The target is a GCN5 family acetyltransferase from Paenibacillaceae.

Target sequence: MEEKFAFPELETERLYIRVLQESDSTAVFRHFADEEVTRYMDIPPCKELAEASEIIRFHTEDPGCRWGIFDKATGQLAGTLGYHCWVTGEQSRAEIGYDLSSGWWGRGLMTEAISPVIRFGFGDMGLELIEATADPANERSARLLERLGFQHKEELVDGLVYYFLPKPEAGE

Starting antibody Fv, with each chain numbered sequentially: VH: EVQLQQSGVELVRAGSSVKMSCKASGYYKSYGSFNWVKQRPGQGLEWIGYNYLYLTNATYNEKFKGKTTLTVDKSSNTAYMQLRSLTSEDSAVYFCARARYRRGIYSFFYWGQGTTLTVSS VL: DIQMTQIPSSLSASLGDRVSISCRASQDIDGKLNWYQQKPDGTIKLLIYFADTLYSGVPSRFSGSGSGTDYSLTISNLEQEDIATYFCQQTDSDTFTFGGGTKLEIK

Predicted starting complex, target first:
Amino acid sequence: MEEKFAFPELETERLYIRVLQESDSTAVFRHFADEEVTRYMDIPPCKELAEASEIIRFHTEDPGCRWGIFDKATGQLAGTLGYHCWVTGEQSRAEIGYDLSSGWWGRGLMTEAISPVIRFGFGDMGLELIEATADPANERSARLLERLGFQHKEELVDGLVYYFLPKPEAGE
Amino acid sequence: EVQLQQSGVELVRAGSSVKMSCKASGYYKSYGSFNWVKQRPGQGLEWIGYNYLYLTNATYNEKFKGKTTLTVDKSSNTAYMQLRSLTSEDSAVYFCARARYRRGIYSFFYWGQGTTLTVSS
Amino acid sequence: DIQMTQIPSSLSASLGDRVSISCRASQDIDGKLNWYQQKPDGTIKLLIYFADTLYSGVPSRFSGSGSGTDYSLTISNLEQEDIATYFCQQTDSDTFTFGGGTKLEIK
Repeated sequence: MEEKFAFPELETERLYIRVLQESDSTAVFRHFADEEVTRYMDIPPCKELAEASEIIRFHTEDPGCRWGIFDKATGQLAGTLGYHCWVTGEQSRAEIGYDLSSGWWGRGLMTEAISPVIRFGFGDMGLELIEATADPANERSARLLERLGFQHKEELVDGLVYYFLPKPEAGE
Repeated sequence: EVQLQQSGVELVRAGSSVKMSCKASGYYKSYGSFNWVKQRPGQGLEWIGYNYLYLTNATYNEKFKGKTTLTVDKSSNTAYMQLRSLTSEDSAVYFCARARYRRGIYSFFYWGQGTTLTVSS
Repeated sequence: DIQMTQIPSSLSASLGDRVSISCRASQDIDGKLNWYQQKPDGTIKLLIYFADTLYSGVPSRFSGSGSGTDYSLTISNLEQEDIATYFCQQTDSDTFTFGGGTKLEIK
């Protein structure tokens, strides 16, 4: 009847990147209860465990997904990463969102996590364009997106910097 | 950009209930909240409460808890406000607004056109 | 609830003038203050958030300042389109509150 696109587990040198499940709600709660994590996100810090469960459930119902970024060595949730607002078809596009717990910053982990997710987006998802938005004051996100090759427009969109990454040309 | 379309003018009798809507459209519509604000004629602005699409429960200004019910429908990207037990004090323009939470502050970055409610005796 | 006191409640000024509107909170709100403009037709838009950050598309003649309990909106070089009512808003507490508004008229 309805067949939902299946989002796989991805793996890097230091990380497992797997779709968040209800069983992850305690780790997700601790992650999103941290004001430093939510500082530039559109959500407030989680106040209770039930809110984390609702975040997880919301993404299972949205076109796209939310992966958890798990440290291989400890099994701990280091952050989340995913696509939302996925538009399918000939001009397929999605917005990438990401966040990393402050204790994991400065180790190259988000670059390591996001690279295979971008490749999956252009590959298996068939995206022609990957988009992102960031607060003008969010220097960490700006540097990450620029390092990954995202371009941006000078004009803000609803008060945010609009970043975009077109699908790379084959072989070049 | 975000666009908000509120439902039309309401003329209702005291004692009844009314439900108004606020439909969001545009490119980016993920985590932002829907906020409701009351403005009586010639008066200032009074915050009623908000919903997030991803949360079941709304957050209310305590003053409005017994008067209002705030809901959302994720599939239609629409927020609803129901007012019950209407009196002349409920005659006002009701705005919906999309708020973004960043750096510890909510800011209402886009406002609907308002729904005028007139309660007659 | 945090009370927000705006002064003045109304203001009359000439084109080209520089005006300031004061907003005082009943307690420290840590800069979590927004400014909104309501045009005569009732439409509302965000001017400034986080006390001093100009929102996208807002003319640079608008500026905000302040900290703690005391904040201000300054409009330099007034233009006809600035005829409006201006509201401050705090969002530091769980109950968001607005100032009483300042109605600006141009002579």

All structures and binding effects here are computed predictions, and none was measured experimentally.

What happens when the antibody receives H:Y101M in its heavy chain and L:S56F in its light chain? Predicted binding is much weaker. Originally, H:Y101 rests against the target loop residues I43, P44 and P45 (target residues carry no prefix), and L:S56 touches L156. The mutant cannot be placed reliably on the target, so its contacts are unknown. Losing the ring or crowding L156 could be responsible. The starting design remains the incumbent, the best so far and the basis for the next round.

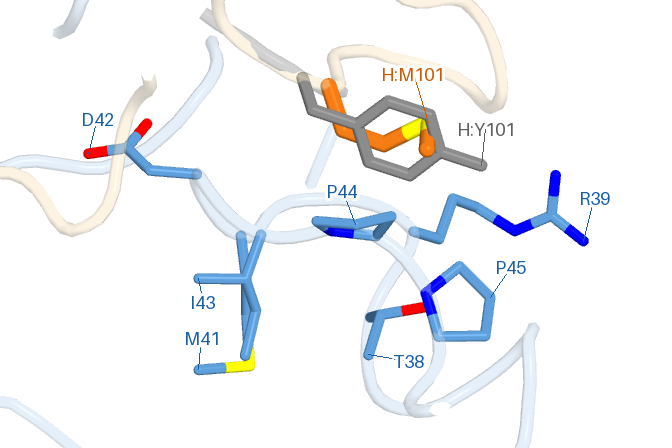
H:Y101M near I43, P44 and P45, with the old side chain gray, the new one orange and target residues blue. Each close-up shows one of several predicted models, with close polar atoms joined by dashes; the description keeps to bonds found in a majority of the models.

How does the design respond to H:Y27R with H:R102Q? It is predicted to bind better, and both mutations are kept. In the first heavy-chain binding loop, H:Y27 merely leaned on E131, whereas arginine forms a salt bridge with it and a hydrogen bond to the C85 backbone. In the third loop, glutamine gives up the salt bridges to D42 and D135 and the contacts with Y40, and simply lies against D135. The new charge pair may outweigh those losses and the nearness of the positive R93, though neither mutation is tested alone.

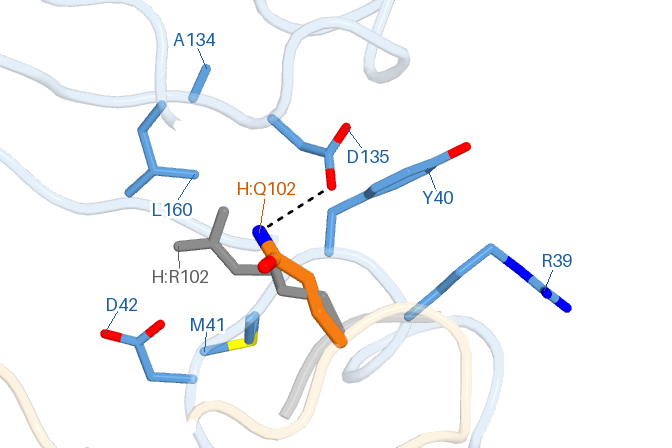
H:R102Q with Y40, D42 and D135.

What if H:R27Y restores the tyrosine, alongside H:G32S? The predicted effect is negative. Tyrosine hydrogen-bonds to E95 but loses the links to E131 and C85. H:G32 only grazed D42, and serine finds no lasting partner. This fits a preference for positive charge beside E131, although the serine may also contribute.

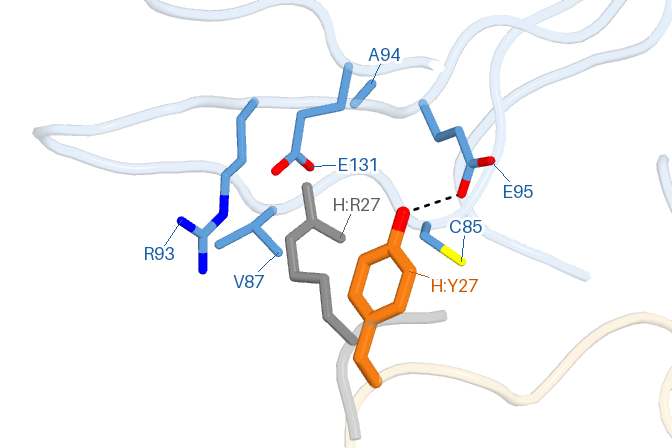
H:R27Y among C85, R93, E95 and E131.

What comes of combining H:Y28F, H:Y52I, H:Y54E and H:R103K? Predicted binding falls far below the incumbent's. H:F28 keeps E95 and adds T133 and Y162, while H:I52 still meets P44. However, H:E54 loses I43 and sets a charge against the hydrophobic I55 and F58. H:K103 lacks the arginine's salt bridge to D135 and backbone hydrogen bond with R39. These changes plausibly cost more than the extra packing returns.

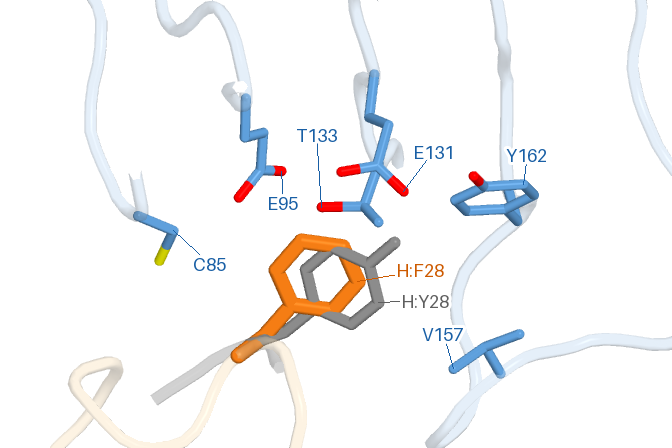
H:Y28F beside E95, T133 and Y162.

How do H:Y54L and H:Y101S fare together? The pair is predicted to bind much worse. H:Y54 spanned I43, I55 and F58, but leucine reaches only F58. H:S101 hydrogen-bonds to the backbones of R39 and M41 instead of covering I43 through P45. The new polar bonds seem a poor substitute for broad rings on nonpolar surface.

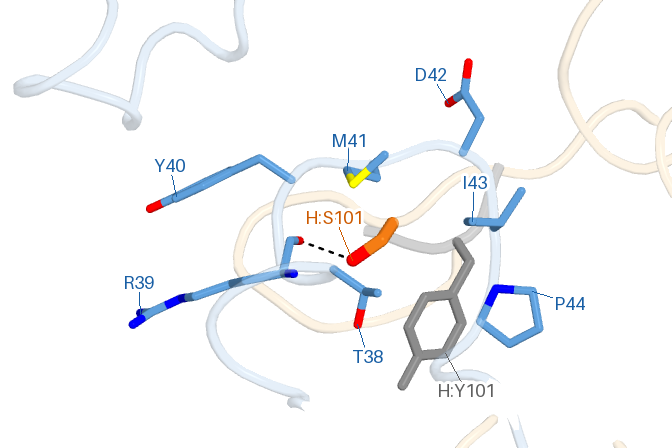
H:Y101S with R39, M41, I43 and P44.

What follows from H:R27W, H:S30I, H:Y31K and H:G32K, all in one loop? The predicted effect is strongly negative. H:I30 gains contact with F58 and C85, and H:K32 pairs with D158. Yet tryptophan forfeits the E131 salt bridge, and H:K31 loses F58 while replacing a hydrogen bond to R66 with a nearby like charge. Positive charge apparently needs precise placement, even on this acid-rich surface.

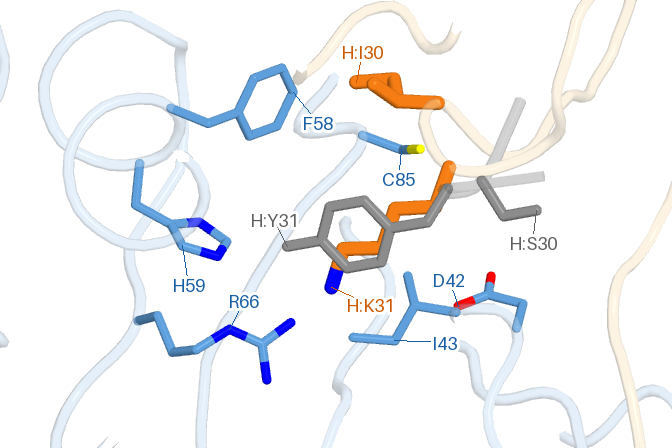
H:Y31K and H:S30I near I43, F58, R66 and C85.

Where do H:Y28M and H:Y54S leave the design? Its predicted binding is far weaker. Methionine gives up the ring's contact with E95 and only brushes C85, while serine retains F58 but releases I43 and I55. A new salt bridge from H:K29 to E95 does not appear to repay the lost aromatic packing.

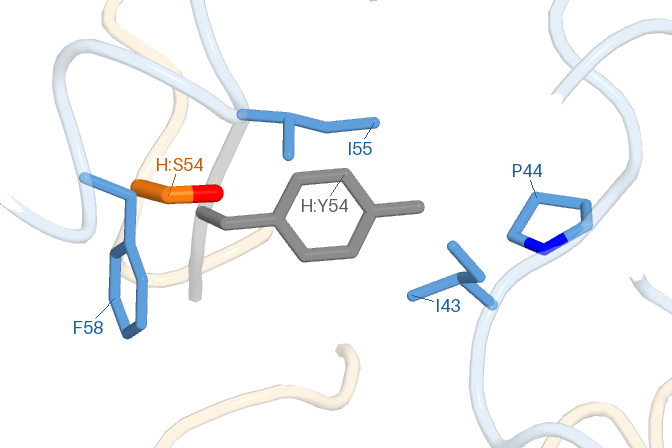
H:Y54S with I43, I55 and F58.

What about H:Y28N with H:R100I? This variant is predicted to bind much worse than the incumbent. H:R100 formed a salt bridge with D42, hydrogen-bonded to the D158 backbone and lay against L160. Isoleucine, shorter and uncharged, scarcely reaches D158. Asparagine also leaves E95, and light-chain contacts disappear, so the cost may be shared.

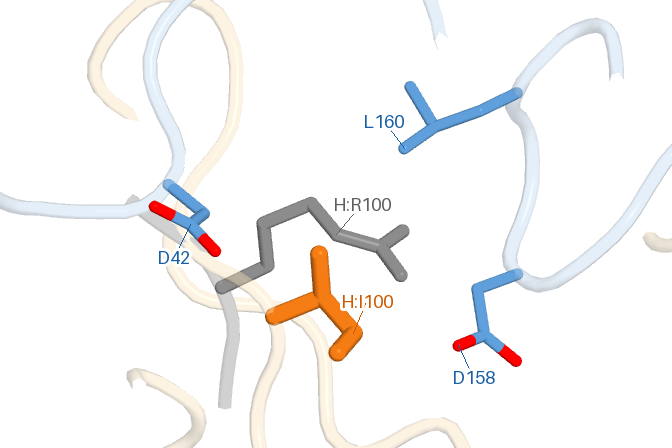
H:R100I with D42, D158 and L160.

How does H:R100L perform alongside H:Y101F? Predicted binding weakens sharply. No dependable arrangement of the complex emerges, so the explanation rests on chemistry: leucine cannot reproduce the arginine's polar bonds to D42 and D158, and phenylalanine removes the hydroxyl from the ring beside P44.

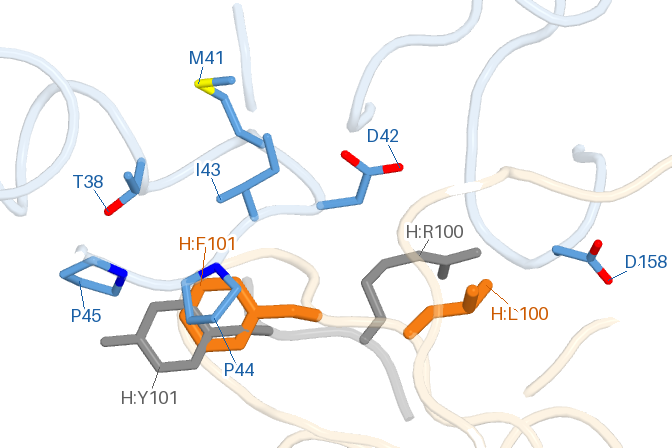
H:Y101F and H:R100L near D42, I43, P44 and D158.

What is the effect of H:Q102R together with H:Y106F? Predicted binding is essentially unchanged, and the incumbent stays. H:R102 forms a salt bridge with D135 and reaches L160 and the backbones of D158 and G159, but H:R100 loses its own hold on D158 and L160. Either ring at H:106 only skims P44. The arginines seem largely to trade contacts.

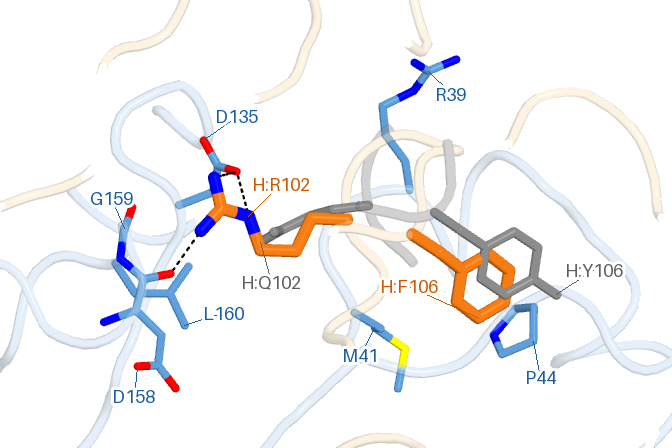
H:Q102R and H:Y106F with P44, D135, D158 and L160.

What happens with H:G32K and H:Y101T? The predicted effect is large and negative, and the modelled complex is too uncertain to show new contacts. Threonine is probably too small to cover I43 through P45 as tyrosine did, and lysine adds bulk where glycine sat near D42.

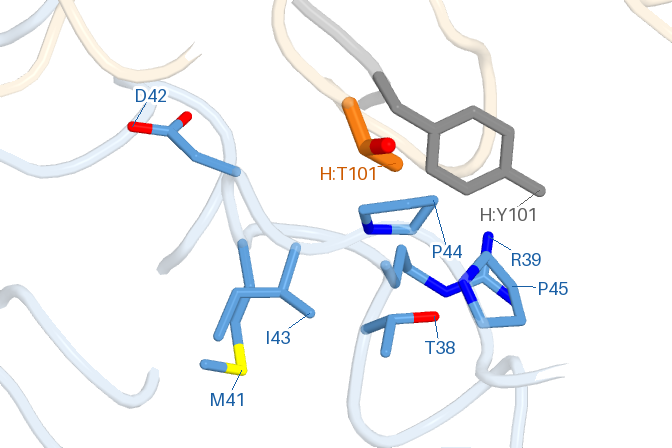
H:Y101T beside I43, P44 and P45.

How do H:Y28R, H:G32P, H:Y54M and H:Y101F work as a set? They make predicted binding weaker. H:R28 gains a salt bridge to E95, but proline has no stable target contact and methionine loses I43. H:F101 touches T38 and P45, leaving I43 and P44. Reduced coverage of I43 is a plausible cause, and a ring alone may not suffice at H:101.

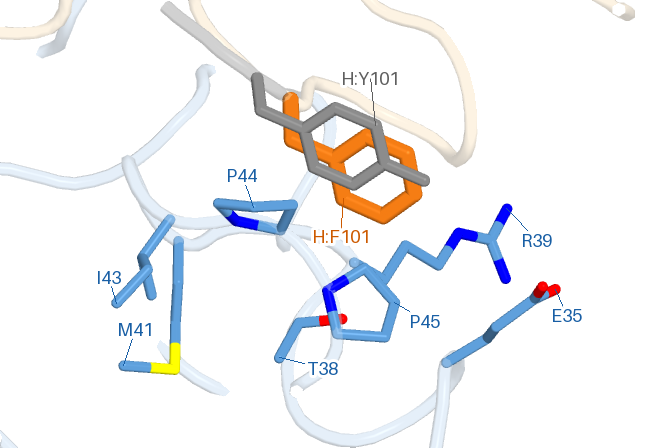
H:Y101F with T38, I43, P44 and P45.

What does pairing H:Y31L with H:L55D do? The design is predicted to bind far worse. In the incumbent, H:Y31 sits against I43 and F58 and hydrogen-bonds to R66, while H:L55 lies along E51 and E54 on a target helix. The mutant has no trustworthy placement, but aspartate could be repelled by those glutamates, and leucine lacks the tyrosine's ring and hydroxyl.

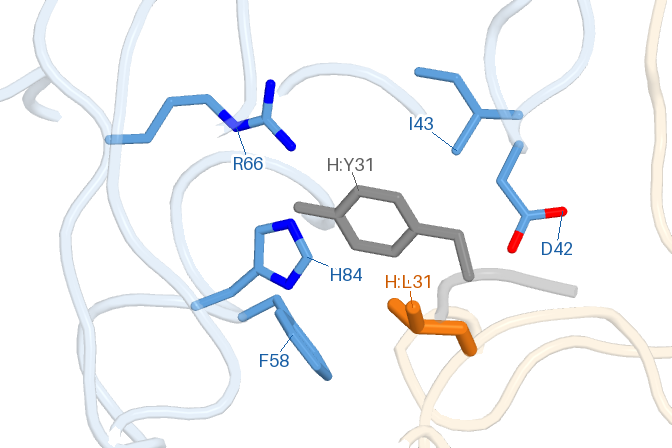
H:Y31L near I43, F58 and R66.

What results from H:S30P, H:Y52R, H:L53T and L:G31E? Predicted binding is stronger, and all four join the incumbent. Where serine hardly reached D42, proline nestles against F58 and H84, and neighbouring H:K29 gains a salt bridge to E95 and a hydrogen bond to T133. H:R52 loosens the contact with P44, H:T53 remains marginal at F58, and L:E31 makes no persistent contact. H:R100 also loses its D42 salt bridge. Proline may both add packing and steady its loop, but this round does not isolate it.

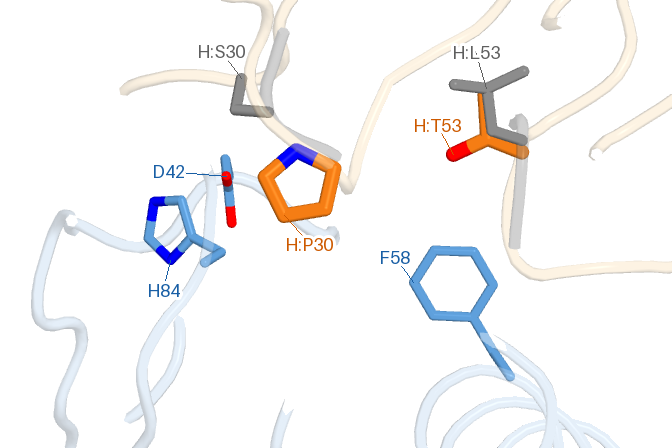
H:S30P and H:L53T with D42, F58 and H84.

How does this incumbent respond to H:Y106N and H:F109L? The predicted effect is positive, so both are carried forward. H:Y106 rested on P44 and H:F109 grazed D158, while neither replacement holds a steady target contact. H:R52 now settles against P44, but the contacts do not clearly explain the gain.

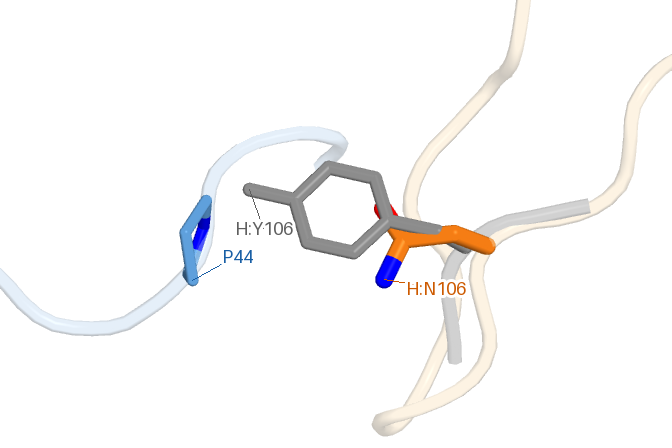
H:Y106N near P44.

The best design overall carries H:Y27R, H:S30P, H:Y52R, H:L53T, H:R102Q, H:Y106N, H:F109L and L:G31E, and is predicted to bind far better than the start, with a confidently modelled interface.

Its sequence: VH: EVQLQQSGVELVRAGSSVKMSCKASGRYKPYGSFNWVKQRPGQGLEWIGYNRTYLTNATYNEKFKGKTTLTVDKSSNTAYMQLRSLTSEDSAVYFCARARYQRGINSFLYWGQGTTLTVSS VL: DIQMTQIPSSLSASLGDRVSISCRASQDIDEKLNWYQQKPDGTIKLLIYFADTLYSGVPSRFSGSGSGTDYSLTISNLEQEDIATYFCQQTDSDTFTFGGGTKLEIK

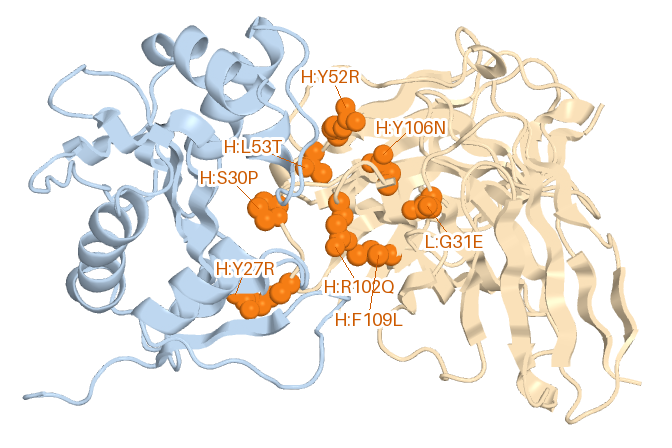
The whole final complex, with the target pale blue, the binder pale orange and side chains that differ from the start as orange spheres.

Against this target, the predictions favor tyrosines at H:31, H:54 and H:101, covering the nonpolar surface formed by I43, P44, I55 and F58, with a compact proline at H:30 beside F58 and H84. Around this patch they favor long, positive side chains matched to particular acids: H:R27 to E131, H:K29 to E95, framework H:K74 to E61 and H:R103 to D135. Hydrogen bonds secure the edges, from H:T56 to E54 and from H:R100, H:Y110 and L:Y55 to D158. Either glutamine or arginine appears acceptable at H:102, and rings seem unnecessary at H:52, H:106 and H:109.

The predictions disfavor variants that replace those central tyrosines, H:Y28 or H:G32, make H:100 aliphatic, put acids at H:54 or H:55, or bring lysine near R66. Because every round combines mutations, these preferences are inferred from patterns and are firmest where they recur, as at H:54 and H:101.